Scientist: What surface does this binder cover?

Colleague: A patch of helices and neighbouring loops, mixing acidic, polar and hydrophobic side chains, on an alpha glucuronidase N-terminal domain-containing protein from Fusarium. All structures and effects on binding here are computed, not measured.

Scientist: The target sequence is: MLFRTAVVSSLALYGLAVAETGIDGWLRYKKLPYKAADNFKHPKSIITLNATKSSPVYTAGTELQDAFAGIFGEQVPRRFKGCDHQNSIIVGTLDAYHDACGKAQIPAVIEEDGFWLSTKGGSVKIVGHNERGALYGAFEYSSMLSQGNFSDISYVSNPTNAIRWTNE

The starting minibinder, our first working design, is: MKKDIKELEKIFLFAEKIVEKGEFNEKNIKQLRIYQRKLRKMMRKVKKSDDLELIRMVFRIYILVNILIYYWKQNQ

The predicted pose of the binder on its target:
């Protein structure tokens, strides 16, 4: 809180505006020739399960929308409920996903701040142990796309201790 | 964190200048790859902070840097 207040006084609107307009501002008016792999199916919607305004899952949806706009020049609509495995991205906690979609076959236990990221089965699933985990999964997927990685994947990532994982 | 925010601003302004002036060349891409590595380190650090706005900012700038590097690669 206090750190952000000090930052706000020096970089407040400039810092946030610079970060947010960097992707939207220049890409909205001048599209880069950036093509997905031929077999990549562009999503029809992003479903943020049980998201409340300003929650991490809500933020994940916003970041995904901005990523598709910035990378492909696409506006992908947001939905807040339902389970659709035909060309959607489904984002939420494990509990929210089970409530909406039923039990998933997830290849490992998802730990706190961890996520399951899957592009299999007609939908992209970004399922966190908690909301922060789902947000990190959304960042990971956006990062893959921004690097030209359209691989068909399903795995669990558990960042249980960032220091333990930094040897990597 | 004050140093991290200044570094983020520097990286963003560098990337924006490349786009604004269309200066996609080997020298600038080499610098973007250096920034890409710095941003990966920053991502690990800021996740410890629980500051979601800072984490969001780091990831947004990282995505931008990735896009510019990949754009260059596709046009070689």
């Amino acid at each position: 809180m206090l750190f952000r207040t000090a930052v706000v006084s020096s970089l407040a609107l400039y810092g946030l505006a610079v970060a947010e307009t960097g992707i939207d501002g220049w890409l909205r008016y001048k599209k880069l020739p950036y093509k997905a792999a031929d077999n990549f199916k562009h999503p029809k919607s992003i479903i943020t399960l049980n998201a409340t305004k300003s929650s991490p899952v809500y933020t994940a949806g916003t970041e995904l929308q901005d990523a598709f706009a910035g990378i492909f020049g696409e506006q992908v609509p947001r939905r807040f409920k339902g389970c659709d495995h035909q060309n959607s991205i489904i984002v939420g906690t494990l509990d929210a996903y089970h409530d909406a979609c039923g039990k998933a076959q997830i290849p490992a236990v998802i730990e706190e701040d961890g996520f399951w990221l899957s592009t299999k089965g007609g939908s992209v699933k970004i399922v966190g142990h908690n909301e922060r985990g789902a947000l990190y999964g959304a960042f990971e997927y956006s990062s893959m796309l921004s690097q030209g990685n359209f691989s068909d994947i399903s795995y669990v990532s558990n960042p249980t201790n960032a220091i333990r994982w930094t040897n990597e | 964190m004050k140093k991290d925010i200044k570094e983020l601003e520097k990286i963003f302004l560098f990337a924006e200048k490349i786009v604004e002036k269309g200066e996609f060349n080997e020298k600038n891409i080499k610098q973007l790859r250096i920034y890409q590595r710095k941003l990966r380190k920053m991502m690990r650090k800021v996740k410890k902070s629980d500051d979601l706005e800072l984490i969001r900012m780091v990831f947004r700038i990282y995505i931008l840097v990735n896009i510019l590097i990949y754009y260059w690669k596709q046009n070689q």

The first step makes L13M in binder helix 1, off the interface, and Y62K, L64I and I67V in helix 3. Tyr62 grazes target Ser143 and Gln147, Leu64 meets target Trp26, and Ile67 meets target Ile71. Is affinity left intact?

Colleague: No, predicted affinity drops. The binder shifts, with Lys62 hydrogen-bonding to target Ser143, Ile64 adding target Ile23, and Val67 moving to target Ser146. Shortening residue 67 may loosen the packing, but no edit is isolated.

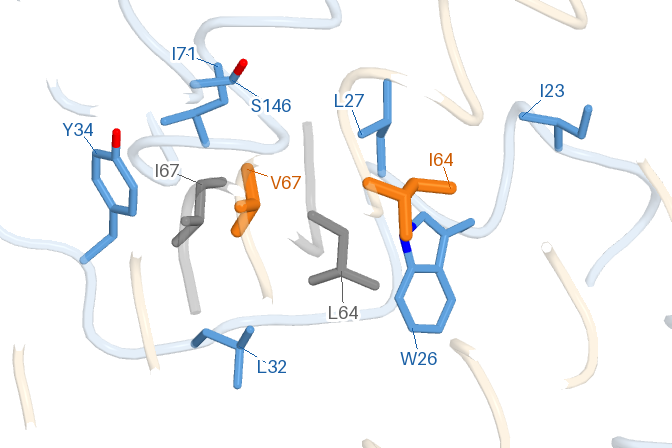
I67V and L64I near target Trp26, Ile71 and Ser146, with old side chains gray, new ones orange and target residues blue. In every panel, a dashed line is a polar contact in that particular model; only those that persist from model to model count as bonds in the text.

Scientist: Binder Tyr70, in helix 3, lies against target Tyr34, Gln147 and Gly148. Verdict on Y70Q?

Colleague: Neutral, as modelled, and ties are not carried forward. Glutamine still reaches target Tyr34 and Gln147, so the ring seems dispensable.

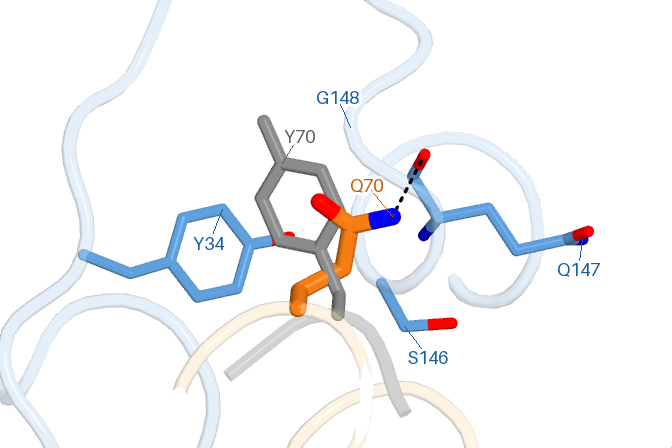
Y70Q beside target Tyr34, Gln147 and Gly148.

Scientist: Binder Glu9, in helix 1, has no stable partner. Does binding rise after E9K?

Colleague: No, it is predicted to fall. Lysine finds no partner either. The charge reverses and the binder shifts, but the contacts don't explain the loss.

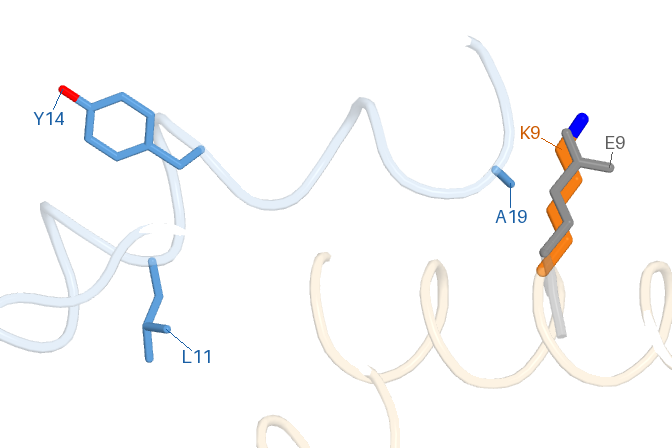
E9K with target Leu11, Tyr14 and Ala19.

Scientist: I5F, E9N and V19Y alter noncontacting helix 1 positions, while R56H replaces a helix 3 arginine that touches target Thr59 and salt-bridges target Glu63. Is association disrupted?

Colleague: Yes, severely, in the prediction. His56 hydrogen-bonds to target Glu63 and meets Phe3 and Phe139, while binder Tyr19 engages target Gly22, Ile23 and Trp26. Mostly neutral histidine gives up the salt bridge, a plausible cost, though the other edits may contribute.

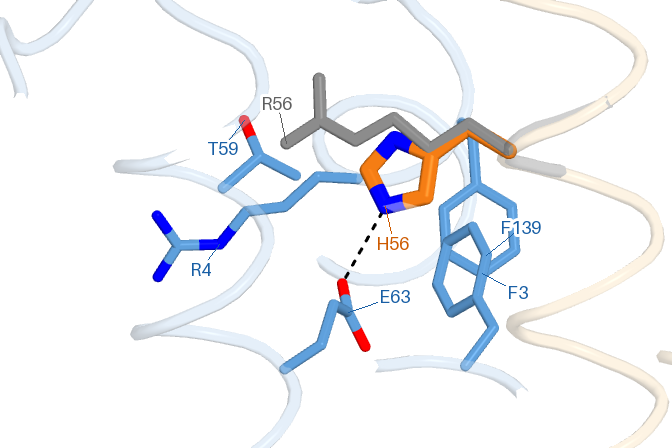
R56H near target Thr59, Glu63 and Phe139, with the old binder laid onto the new pose.

Scientist: Evaluate L13V, L52V, M57V and R60N together. Binder Leu13 is free of the target. Along helix 3, Leu52 and Met57 brush target Leu135 and Ala19 respectively, and Arg60 touches target Ile23 and salt-bridges Glu63 and Asp66.

Colleague: This is expected to underperform the working design. Asn60 now meets target Val7, and Val57 meets target Ser10 and Leu11. Losing the salt bridges is a likely cause, though this step cannot separate the edits.

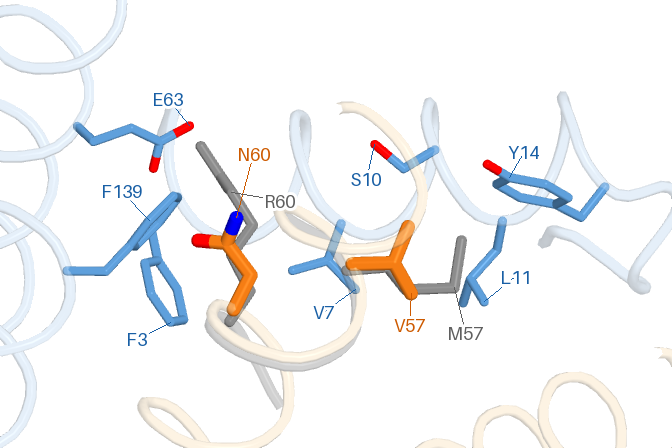
R60N and M57V with target Val7, Ser10, Leu11 and Glu63.

Scientist: Next come F12N, N66F, I67T and Q74G. Binder Phe12 has no steady partner, Asn66 hydrogen-bonds to target Ser146 and touches Gln147, Ile67 meets target Ile71, and Gln74 grazes target Lys35. Does affinity survive intact?

Colleague: No, computed affinity drops. Phe66 keeps only target Gln147, while Thr67 takes over the hydrogen bond and trades target Ile71 for Tyr29. Binder Asn12 grazes target Gly22, and Gly74 loses contact. Reversing the polar and hydrophobic roles of 66 and 67 may be part of the cost.

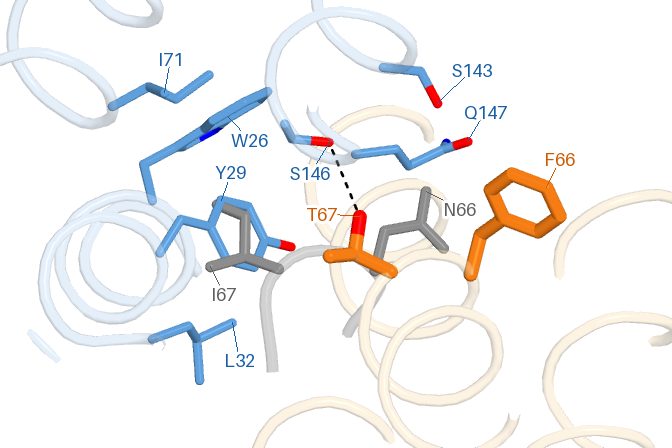
N66F and I67T near target Tyr29, Ile71, Ser146 and Gln147.

Scientist: Binder Asp51 sits in the loop before helix 3, without lasting target contact. Verdict on D51G?

Colleague: Strongly detrimental, by prediction. Glycine makes no contact, the binder moves, and its Lys47 loses a backbone hydrogen bond with target Arg132. A more flexible loop might position helix 3 poorly, but the contacts cannot establish that.

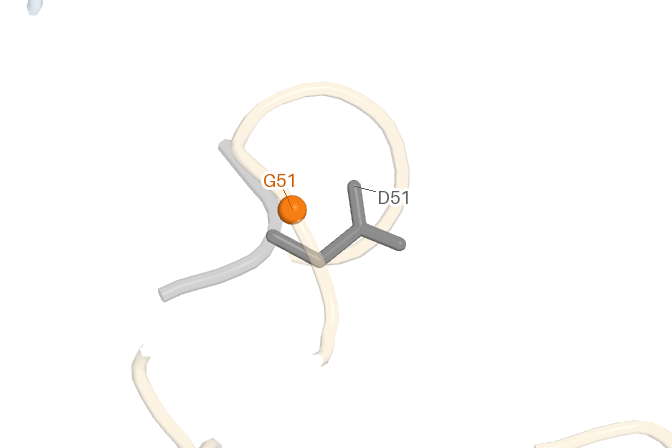
D51G, with the old binder laid onto the new pose and no target residue close enough to draw.

Scientist: Binder Met57 only skims target Ala19. Determine whether binding rises after M57K.

Colleague: No, predicted binding stays flat. Lys57 rests on target Ile23, and binder Arg60 gains a salt bridge to target Asp24. These additions apparently bring little net benefit.

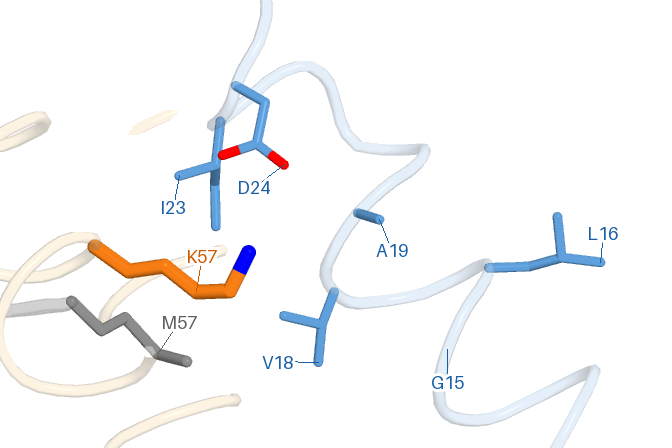
M57K near target Ala19, Ile23 and Asp24.

Scientist: Binder Ile5 makes no regular contact. Does I5V disrupt association?

Colleague: No, modelled association is unaffected. Valine also stays clear of the target, which probably explains the tolerance.

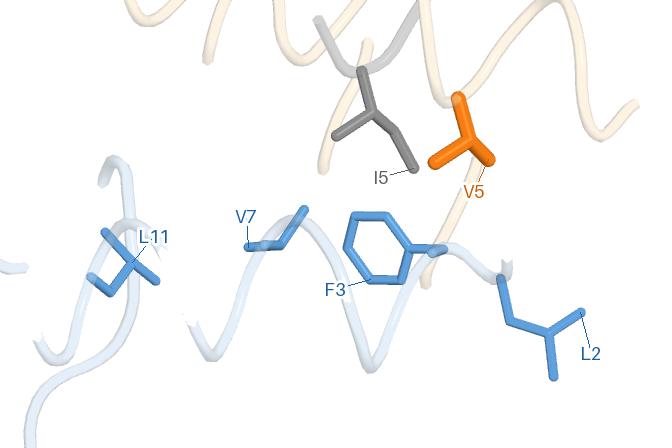
I5V with target Leu2, Phe3, Val7 and Leu11.

Scientist: Binder Tyr71, late in helix 3, leans on target Leu32 and Pro33. How does Y71F compare?

Colleague: It probably matches the working design, according to the prediction. Phenylalanine retains target Leu32, suggesting the hydroxyl adds little against this hydrophobic loop segment.

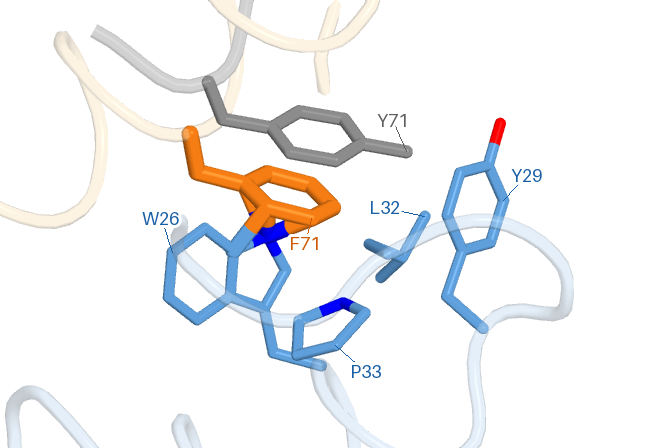
Y71F beside target Leu32 and Pro33.

Scientist: Binder Lys2 starts helix 1, off the interface. Does K2S leave affinity intact?

Colleague: Yes, predicted affinity is intact. Serine is equally unengaged, so this charge seems unnecessary.

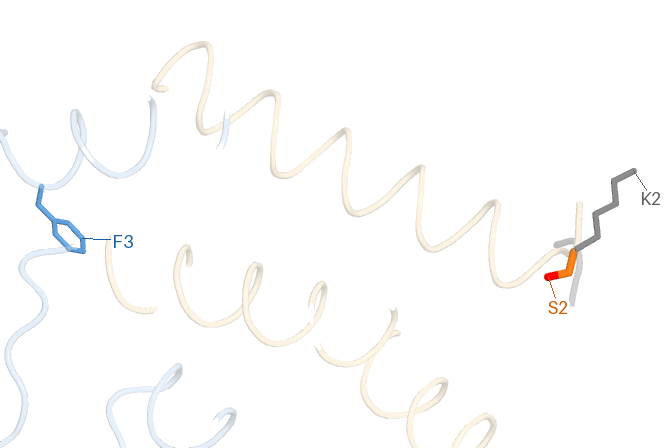
K2S with target Phe3.

Scientist: Back to binder Arg60, which touches target Ile23 and pairs with Glu63 and Asp66. Verdict on R60A alone?

Colleague: Detrimental, as computed. Alanine loses all those contacts. Together with the R60N step, this suggests the acidic patch needs a long, positive side chain.

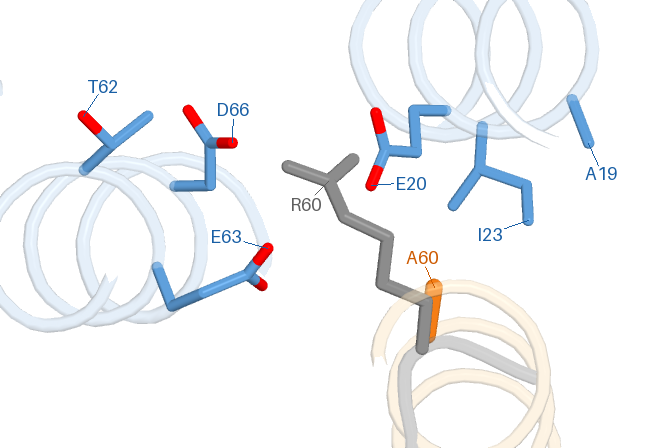
R60A near target Ile23, Glu63 and Asp66.

Scientist: Y71V removes the binder's ring from target Leu32 and Pro33. Does binding rise?

Colleague: No, it stays level in the model. Valine touches both residues, so a small hydrophobic group apparently suffices.

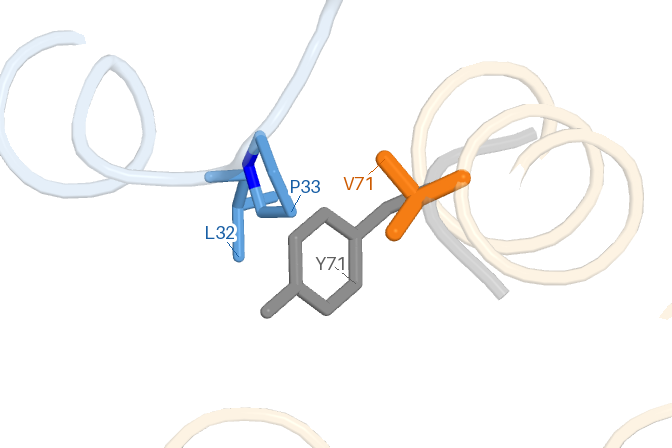
Y71V beside target Leu32 and Pro33.

Scientist: Take M1L, R40L, R56W and I67L. Binder Met1 is unengaged, Arg40 in helix 2 grazes target Gln147, Arg56 pairs with target Glu63, and Ile67 meets target Ile71. Do these disrupt association?

Colleague: Yes, predicted association is badly disrupted. Binder Leu1 and Leu40 lack partners, while Leu67 keeps target Ile71 and adds Ser146. Trp56 covers target Thr59, Thr62 and Phe139 and hydrogen-bonds to Glu63. As with histidine, packing may not make up for the lost charge pair, though neither edit is tested alone.

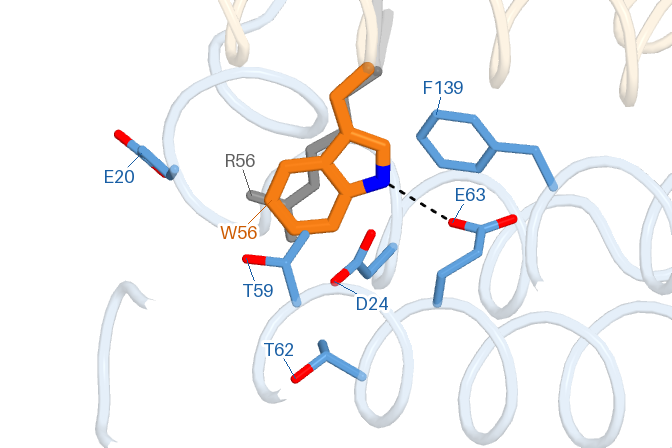
R56W among target Thr59, Thr62, Glu63 and Phe139.

Scientist: Evaluate Y71L, again replacing the binder tyrosine on target Leu32 and Pro33.

Colleague: It is predicted to outperform the working design, and is carried forward. The binder resettles with Leu71 against target Ile23 and Tyr34, while its Glu9 and Phe12 reach target Phe3 and Ser10. Leucine, longer than valine and not flat like the rings, may fit this hydrophobic surface better. Binder Lys47 loses its hydrogen bond here too, so that loss alone is unlikely to explain D51G.

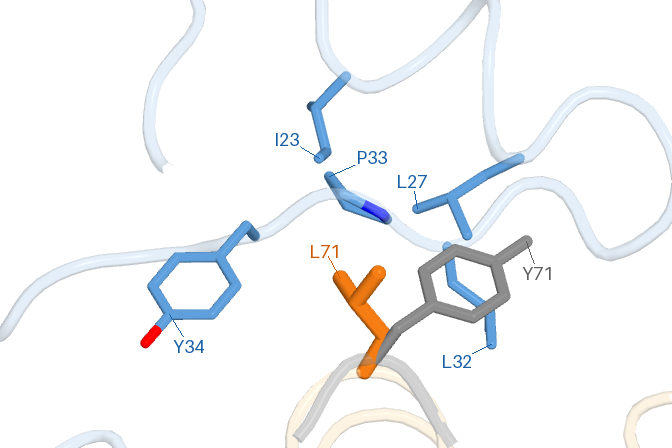
Y71L near target Ile23, Leu32 and Tyr34, with the old binder laid onto the new pose.

Scientist: Onto that go I5L, E9K, L64Q and Y70Q. Binder Ile5 and Glu9 now touch target Phe3, Leu64 has no steady partner, and Tyr70 meets target Tyr34, Gln147 and Gly148. Is affinity unchanged?

Colleague: No, predicted affinity actually increases, and all four edits are kept. Gln64 reaches target Tyr29, Gln70 keeps the tyrosine's partners, and binder Ile67 gains target Tyr34. Binder Leu5 disengages, and Lys9 skims target Leu13. Closer packing on the target's tyrosines may help, but no single edit earns the credit. Alone, E9K is unfavorable and Y70Q neutral, so context may matter or the other edits may compensate.

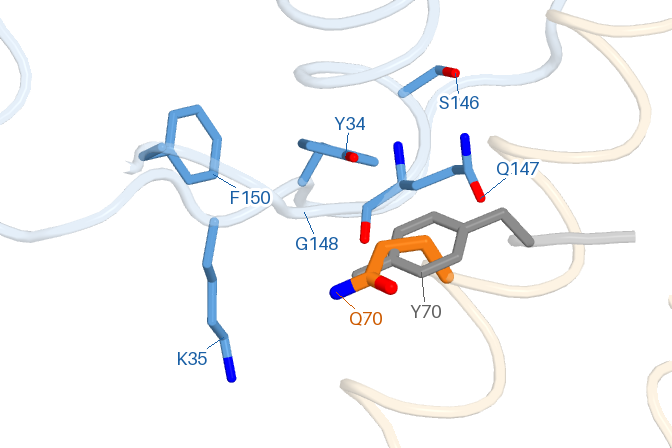
Y70Q with target Tyr34, Lys35, Gln147 and Gly148.

Scientist: Which design comes out best overall?

Colleague: The one carrying I5L, E9K, L64Q, Y70Q and Y71L. It is predicted to improve on the start, with a confidently modelled interface: MKKDLKELKKIFLFAEKIVEKGEFNEKNIKQLRIYQRKLRKMMRKVKKSDDLELIRMVFRIYIQVNILIQLWKQNQ

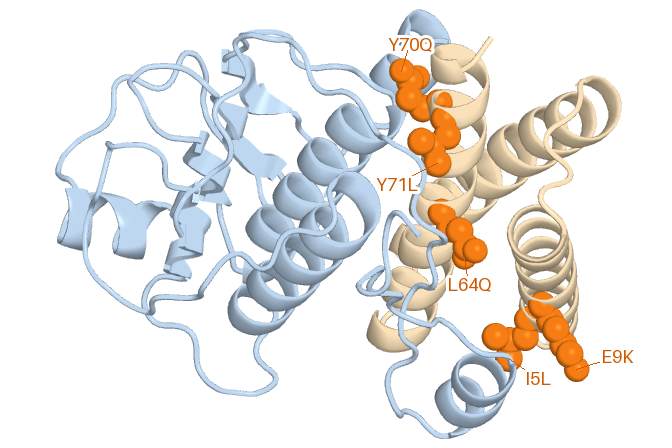
The final complex, with the target pale blue, the binder pale orange and side chains that differ from the start as orange spheres.

Scientist: So what does this target want from a binder?

Colleague: The predictions favor an interface carried by helix 3. At one end, they favor arginines at binder positions 56 and 60, facing the acidic patch of target Glu63 and Asp66, with the cleanest evidence for 60. Nearby, binder Ile55 and Phe59 cover target Phe139, though neither is tested. Further along, the favored design keeps polar Asn66 on target Ser146 and hydrophobic Ile67 among target Tyr29, Tyr34 and Ile71. Glutamine is accommodated at binder positions 64 and 70, and leucine is the best residue tried at 71, finishing against target Leu32 and Tyr34.

The predictions argue against uncharged residues at binder position 60 and glycine at 51. More tentatively, because those edits come in groups, they argue against replacing binder Arg56, Asn66 or Ile67.